# A helical minibinder against a regulator of nucleoside diphosphate kinase

This site asks a binder to cover exposed hydrophobic side chains while accommodating the charged and polar groups between them. The target, a regulator of nucleoside diphosphate kinase from Chitinophagaceae, presents leucine, phenylalanine, isoleucine, proline and tryptophan alongside lysines and asparagines. All structures and binding effects here were computed, and none has been tested experimentally.

Target sequence: MKELILLKEDVQLLSSYIKGSGHLNLFDQKNADKLKEELNKGTVLNKEEFPTDVIRLNSTVTIQDNRTGKVIELMLVLPEKAAINDGKVSILAPIGTALLGYRKGQLVTWKMPAGEKLYKVMDVVNEGFA

Starting binder, 89 residues: MSEIIKFIRIVRESPNFKVAFEKLNKELSKLTQDEIQKLYKALQEYLDKLYEEAEEDDEEAEELIEIAYYLLEFIFYFLIENYLSKDNQ

Modelled complex:
């Protein structure tokens, strides 16, 4: 039921970033490997075809924890721009690899050792398609 | 550091990950945001060191590596749930 929708420019940027990742710590590298797998599975669209409600690099995303009802807002950024105090989450963080390519209204599963966490994508804001 | 050892012990000594999850949440709630972020970084470094120093077929090192990966994911989950939640003021 999952359809991953990816922007061509993001696939190119992230693939290059991951290939240049010889300096990543092991945790980030493990997440980068997961992201690489996801990038290979998705439907790649150019900018003109890309839906505005699909999560991409630099999206501002509102998700709701399905169990607790907590609403979380974050922006997916490259690791060097990550600042959790500003709501900027690395796309290589565990939740980042889970969110990329999903769209508003979809359920996203974050698989954790204690069980799966389900988040509903409540809103996606994509700026700068100009 | 003693915080890393404490959190590893919680996971190692819990009967299952659900019990560990509850205890981890309680213990992280005692720390400040800055302390949690420092723990996250220190644990990443700890994981790197385990891999560099692990001998072939070292079952304890393999267990600790698995625990460190799980802790890193949980700590990040805790950070987003407690810092980025709109219901947390």
């Amino acid at each position: 039921m999952k359809e991953l929708i990816l922007l061509k420019e993001d696939v190119q940027l992230l693939s290059s970033y991951i290939k240049g990742s010889g300096h990543l710590n092991l945790f980030d590298q493990k997440n980068a490997d997961k992201l690489k797998e996801e990038l290979n599975k998705g439907t790649v669209l150019n900018k003109e075809e890309f839906p505005t409600d699909v999560i991409r690099l630099n999206s501002t995303v509102t998700i709701q924890d399905n169990r607790t009802g907590k609403v979380i807002e974050l922006m997916l950024v490259l690791p060097e721009k990550a600042a959790i105090n500003d709501g900027k989450v690395s796309i290589l963080a565990p939740i980042g690899t889970a969110l990329l390519g999903y769209r508003k209204g979809q359920l996203v599963t974050w698989k954790m050792p204690a069980g799966e966490k389900l988040y509903k994508v409540m809103d996606v804001v994509n700026e700068g398609f100009a | 550091m003693s915080e890393i050892i404490k959190f590893i012990r919680i996971v190692r000594e819990s009967p299952n990950f659900k019990v560990a999850f509850e205890k981890l949440n309680k213990e992280l709630s005692k720390l400040t945001q800055d302390e949690i972020q420092k723990l996250y970084k220190a644990l990443q470094e700890y994981l790197d060191k385990l891999y560099e120093e692990a001998e072939e077929d070292d079952e304890e090192a393999e267990e600790l590596i698995e625990i460190a990966y799980y802790l890193l994911e949980f700590i990040f989950y805790f950070l987003i749930e407690n810092y980025l939640s709109k219901d947390n003021q």

Each step applied script-chosen edits to the best design so far and was compared with it. Edited positions always belong to the binder.

## Helix 4 and its flanks

Step 1 combined F17I, Y69E and N82D. F17, in helix 2, lay against target P113 and A114. In helix 4, Y69 covered target F27 and K30, and N82 grazed target K70. The modelled interface deteriorated sharply, and the edits were dropped. The binder could not be placed reliably, so contacts offered no explanation.

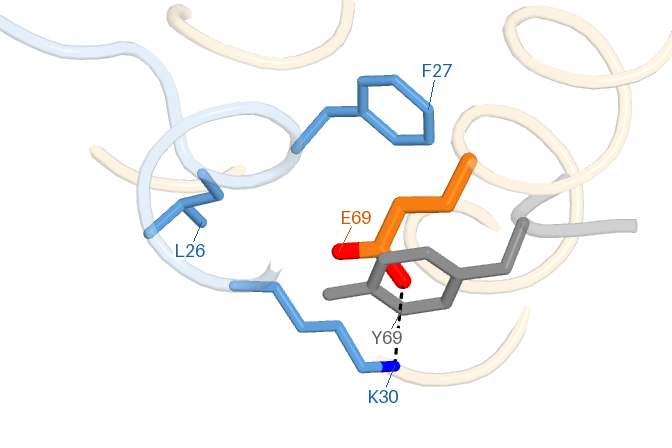
Y69E near target L26, F27 and K30, with the old side chain gray, the new one orange and target residues blue. Throughout, dashed lines are the polar contacts of just the one model drawn; only those that persist from model to model count as bonds in the text.

Step 2 made Q37N and Y77F. Q37, in helix 3, touched target I84 and hydrogen-bonded to N85, while Y77, in helix 4, rested on target W110, M112 and K117. Computed binding went down, and the starting design stayed. F77 kept the same neighbors, but N37 hardly reached its partners, suggesting that the shorter amide was the cost.

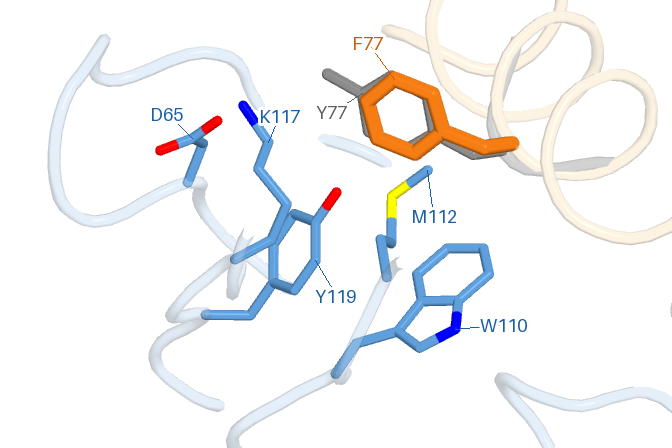
Y77F with target D65, W110, M112, K117 and Y119.

Step 3 introduced Y51H, A54K and K86P. Y51, in helix 3, touched target L26, and loop residue A54 had no steady partner. K86, beyond helix 4, contacted target V71, including through a backbone hydrogen bond. The edits were predicted to stabilize the complex and were carried forward. H51 still met target L26, K54 remained free, and P86 lay against target V71 and E73 without the backbone bond. Proline may have stiffened the tail, though no edit was isolated.

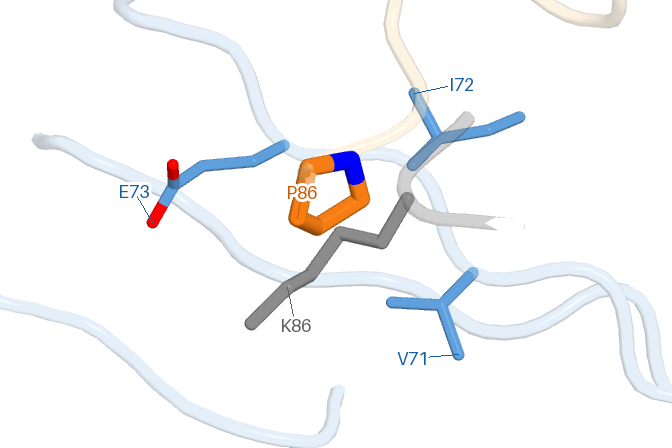
K86P beside target V71, I72 and E73.

Step 4 tried Y69E, E73H and L79M, all in helix 4. Y69 covered target F27 and K30, E73 touched target P94 and hydrogen-bonded to W110, and L79 met target I84. Computed binding fell steeply, and the set was discarded. E69 formed a salt bridge with target K30 but left F27, H73 lacked the bond to target W110, and M79 kept its partner. Binder Y40 and L47 also lost contact with target F27 and L26, respectively. The new charge pair probably could not repay the lost packing and hydrogen bond.

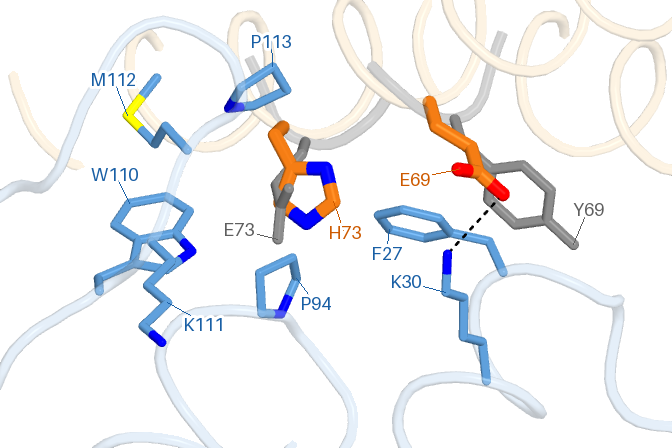
E73H and Y69E among target F27, K30, P94, W110, K111, M112 and P113.

Step 5 brought together K18Q, F76S and Y77F. K18, in helix 2, had no lasting contact. F76, in helix 4, sat among target V89, A93, P94, I95 and W110, and Y77 lay on target W110, M112 and K117, hydrogen-bonding to the lysine. The modelled interface improved, making this the best design so far. Q18 brushed target A114, S76 touched only P94 and W110, and F77 kept its packing without the bond. Binder L84 newly reached target L74 and G87, so removing bulk at 76 may have let the helix settle differently. Y77F had now accompanied both a loss and a gain, leaving its own effect unclear.

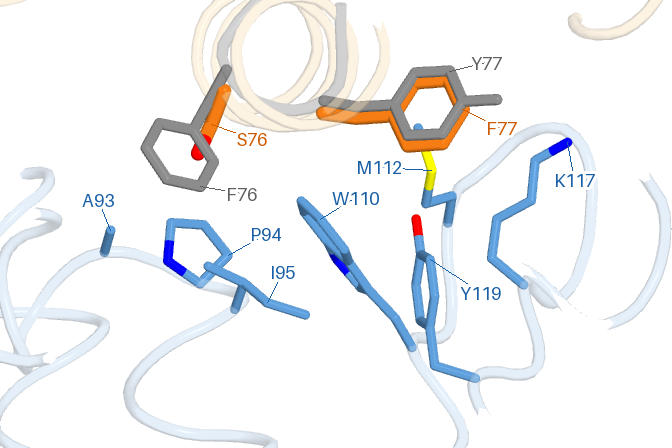
F76S and Y77F with target A93, P94, I95, W110, M112, K117 and Y119.

## The rim at helices 2 and 3

Step 6 made Q33S and H51V in helix 3, where Q33 hydrogen-bonded to target N85 and H51 touched target L26. Computed binding was essentially unchanged, and neither edit was kept. Serine preserved the bond and valine the packing, suggesting that smaller side chains could do both jobs.

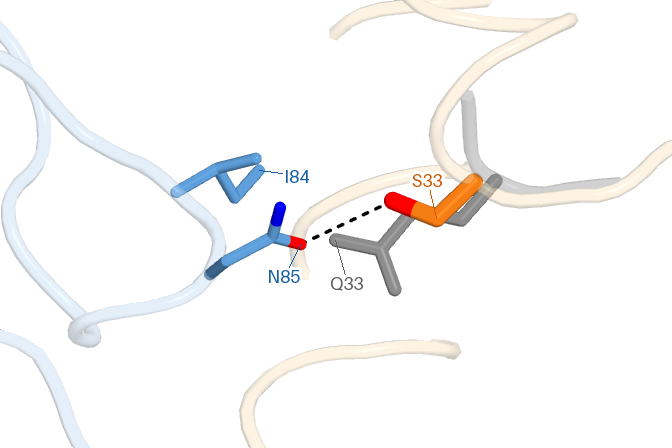
Q33S near target I84 and N85.

Step 7 paired F17D with L50V. F17 lay on target P113 and A114, while L50, in helix 3, had no steady partner. Computed binding went up, and both edits were retained. D17 touched only target A114 and V50 made no contact, but binder E73 gained target M112 and P113. Removing the ring may have let helix 4 approach that loop, although L50V could also have contributed.

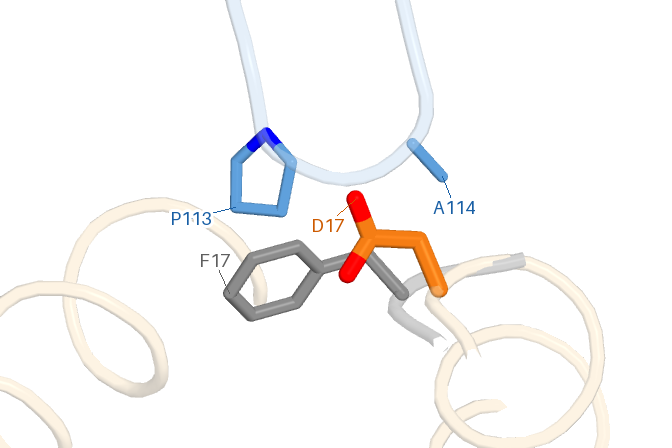
F17D beside target P113 and A114.

## The hydrophobic patches around target F27 and W110

Step 8 combined D48H, Y69D and I80V. D48, in helix 3, touched target N25 and hydrogen-bonded to the backbone of L26. Y69 covered target L26, F27 and K30, and I80, in helix 4, sat against target I72, I95 and W110. This set was predicted to destabilize the complex severely and was rejected. H48 lost its contacts, D69 touched target F27 and formed a salt bridge with K30, and V80 kept its neighbors. Binder E73 also lost its bond to target W110. Losing the backbone bond, the tyrosine ring or both was the likely cause.

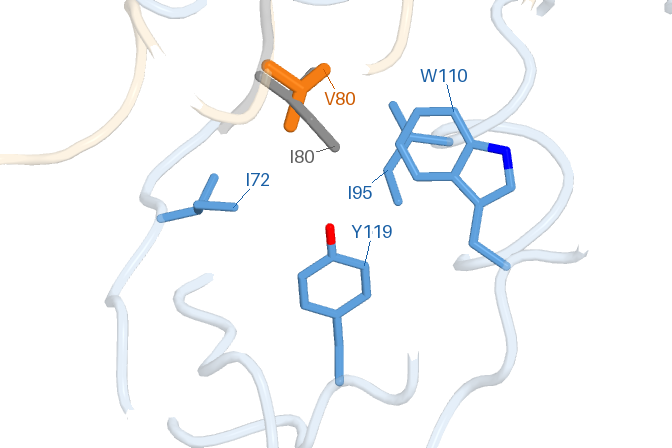
I80V with target I72, I95, W110 and Y119.

Step 9 joined I80V to K23R. I80 touched target I72, I95 and W110, whereas K23, in helix 2, had no regular contact. The modelled interface held level, and the best design so far stood. R23 stayed free and V80 kept the same partners. Valine thus seemed tolerated, pointing to positions 48 and 69 for the previous loss.

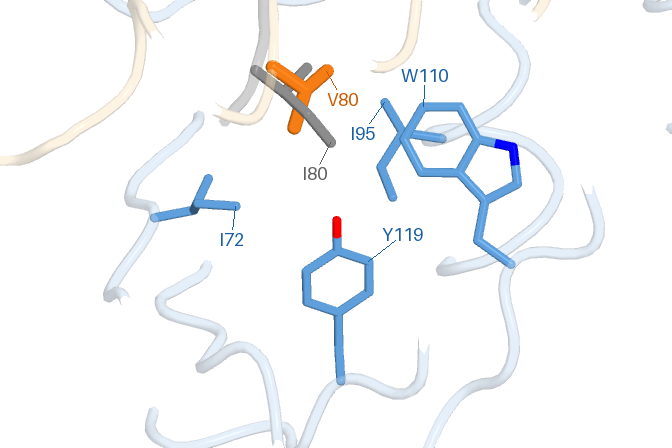
I80V against target I72, I95, W110 and Y119.

Step 10 made I8V, Y40H and D87E. Y40, in helix 3, rested on target F27, while I8 in helix 1 and D87 in the tail had no steady partners. Computed binding declined, and the edits were set aside. V8 and E87 stayed free, and H40 still touched target F27, but the smaller, more polar ring may have covered it less well.

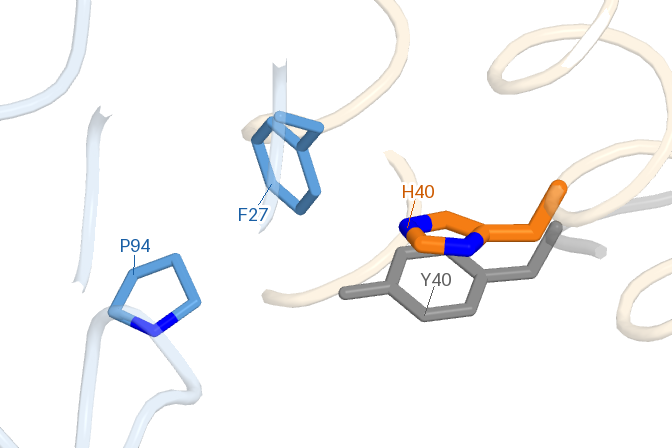
Y40H near target F27 and P94.

Step 11 introduced Q33F and I80F. Q33 hydrogen-bonded to target N85, and I80 lay among target I72, I95 and W110. The pair was predicted to destabilize the complex and was not kept. F33 touched target I84 and N85 without a hydrogen bond, and F80 additionally reached target L74, V89 and Y119. Meanwhile binder D17, Q37 and E73 each lost packing, so the rings may have propped other parts of the interface apart.

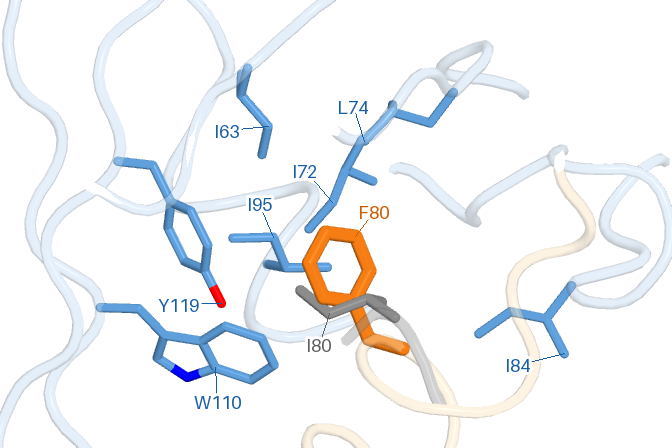
I80F among target I63, I72, L74, I84, I95, W110 and Y119.

## Helix 3 along target N25, L26 and F27

Step 12 tried M1N, R12K and Q44A. M1 at the N-terminus and R12 in helix 1 had no steady contacts, and Q44 leaned on target N25. Computed binding hardly moved, so nothing was carried forward. N1 and K12 remained free and A44 only grazed target N25, suggesting that this contact contributed little.

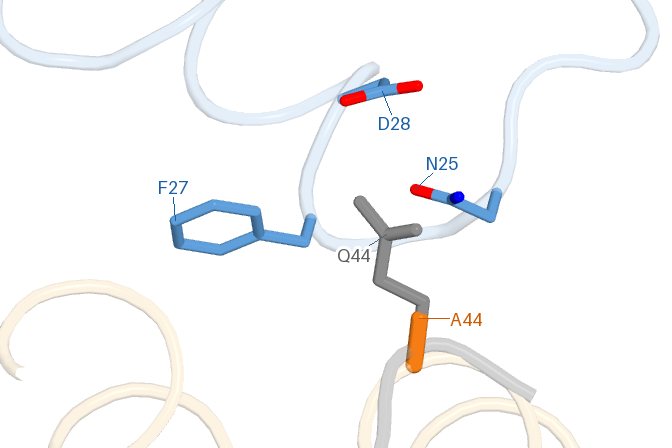
Q44A with target N25, F27 and D28.

Step 13 made Q37Y and L47F. Q37 touched target I84, and L47 fitted against target L26 and F27. The modelled interface deteriorated greatly, and both edits were dropped. Y37 scarcely met target I84, F47 extended to target K30, and binder E73 and S76 lost contact with target M112 and W110, respectively. Either ring may have been too bulky for the helices to keep their seating.

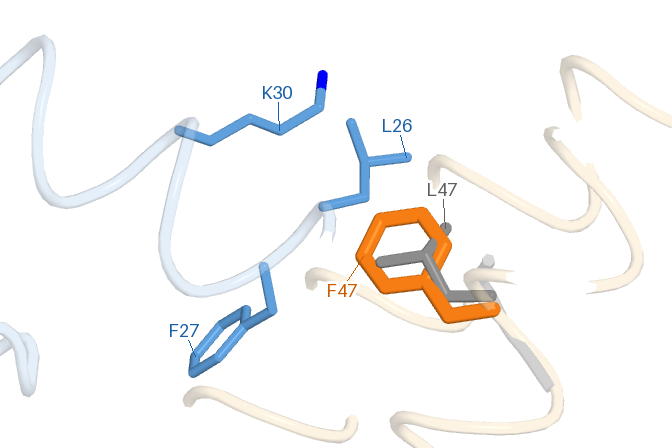
L47F beside target L26, F27 and K30.

Step 14 repeated I8V and Y40H without D87E. As before, I8 had no steady partner and Y40 lay on target F27. Computed binding again went down, leaving the best design so far in place. H40 kept its partner, while binder S76 again lost target W110. D87E was therefore unnecessary for the loss. Y40H was the likelier cause, though V8 could have affected the binder's fold.

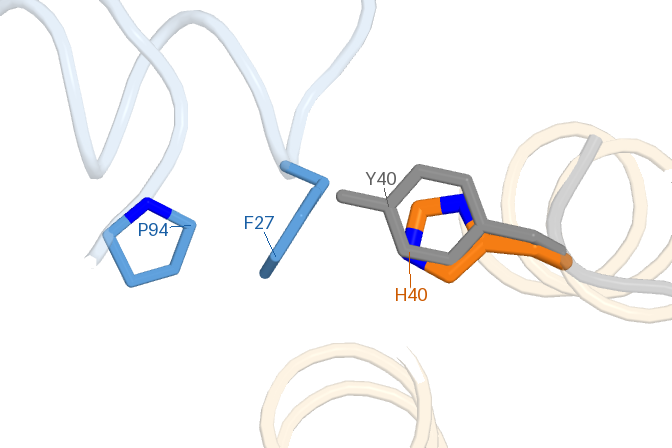
Y40H with target F27 and P94.

## Helix 4 against the target strands and P113 loop

Step 15 combined F74L, E81R and P86A. F74 rested on target M112, E81 hydrogen-bonded to target Y119 near the like-charged D65, and P86 by now only brushed target V71. The edits were predicted to destabilize the complex strongly and were rejected. L74 barely reached target M112, R81 merely grazed target K70, and A86 made no steady contact. Binder Q33 and E73 also lost their hydrogen bonds. Any relief of repulsion at 81 was apparently outweighed by these losses.

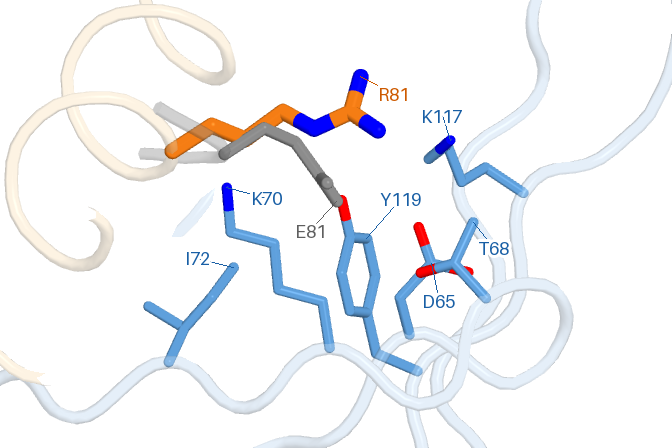
E81R among target D65, T68, K70, I72, K117 and Y119.

Step 16 made I36V and Y70F. I36, in helix 3, had no lasting partner, and Y70, in helix 4, lay on target P113. The modelled interface was about as good as before, and the edits were not adopted. V36 stayed free and F70 still met the proline, suggesting that the hydroxyl was dispensable.

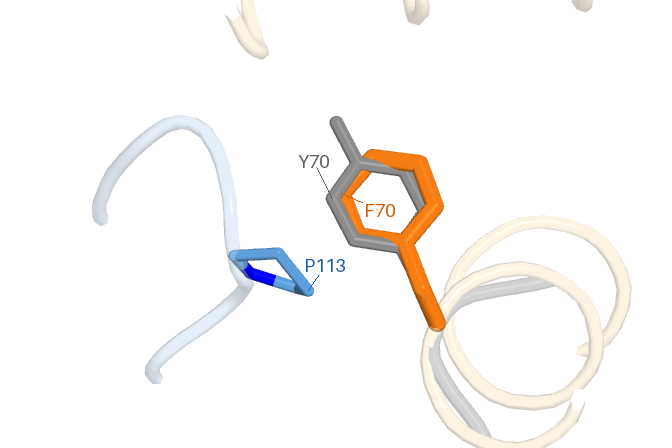
Y70F beside target P113.

## What the site favors

The best design came from step 7 and carried F17D, K18Q, L50V, Y51H, A54K, F76S, Y77F and K86P. Its interface was confidently modelled, and its computed binding was far above that of the start.

Final binder: MSEIIKFIRIVRESPNDQVAFEKLNKELSKLTQDEIQKLYKALQEYLDKVHEEKEEDDEEAEELIEIAYYLLEFISFFLIENYLSPDNQ

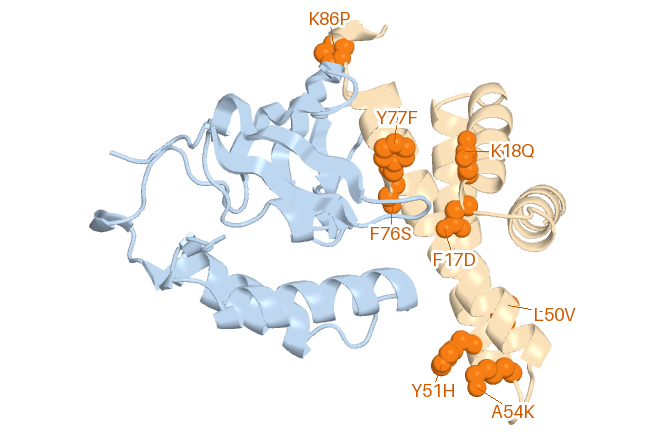
The whole final complex, with the target pale blue, the binder pale orange and side chains that differ from the start as orange spheres.

The predictions favored covering target L26 and F27 with binder Y40, L47, Y69 and L72, with D48 bonding to the backbone beside them. Along helix 4, they favored E73 bonded to target W110, aromatic rings at 70, 74 and 77 against target W110, M112 and P113, and isoleucine or valine at 80. L84 added packing and a backbone bond to target E73. Glutamine or serine at 33 could bond to target N85, as E81 did to target Y119. Small polar residues at 17 and 76 accompanied predicted gains.

The changes to avoid, by these predictions, were acids at 69, histidine at 40, 48 or 73, arginine at 81, a shorter side chain at 37 or 74, and aromatic bulk at 33, 37, 47 or 80. Every edit came with others, so each preference remained an inference.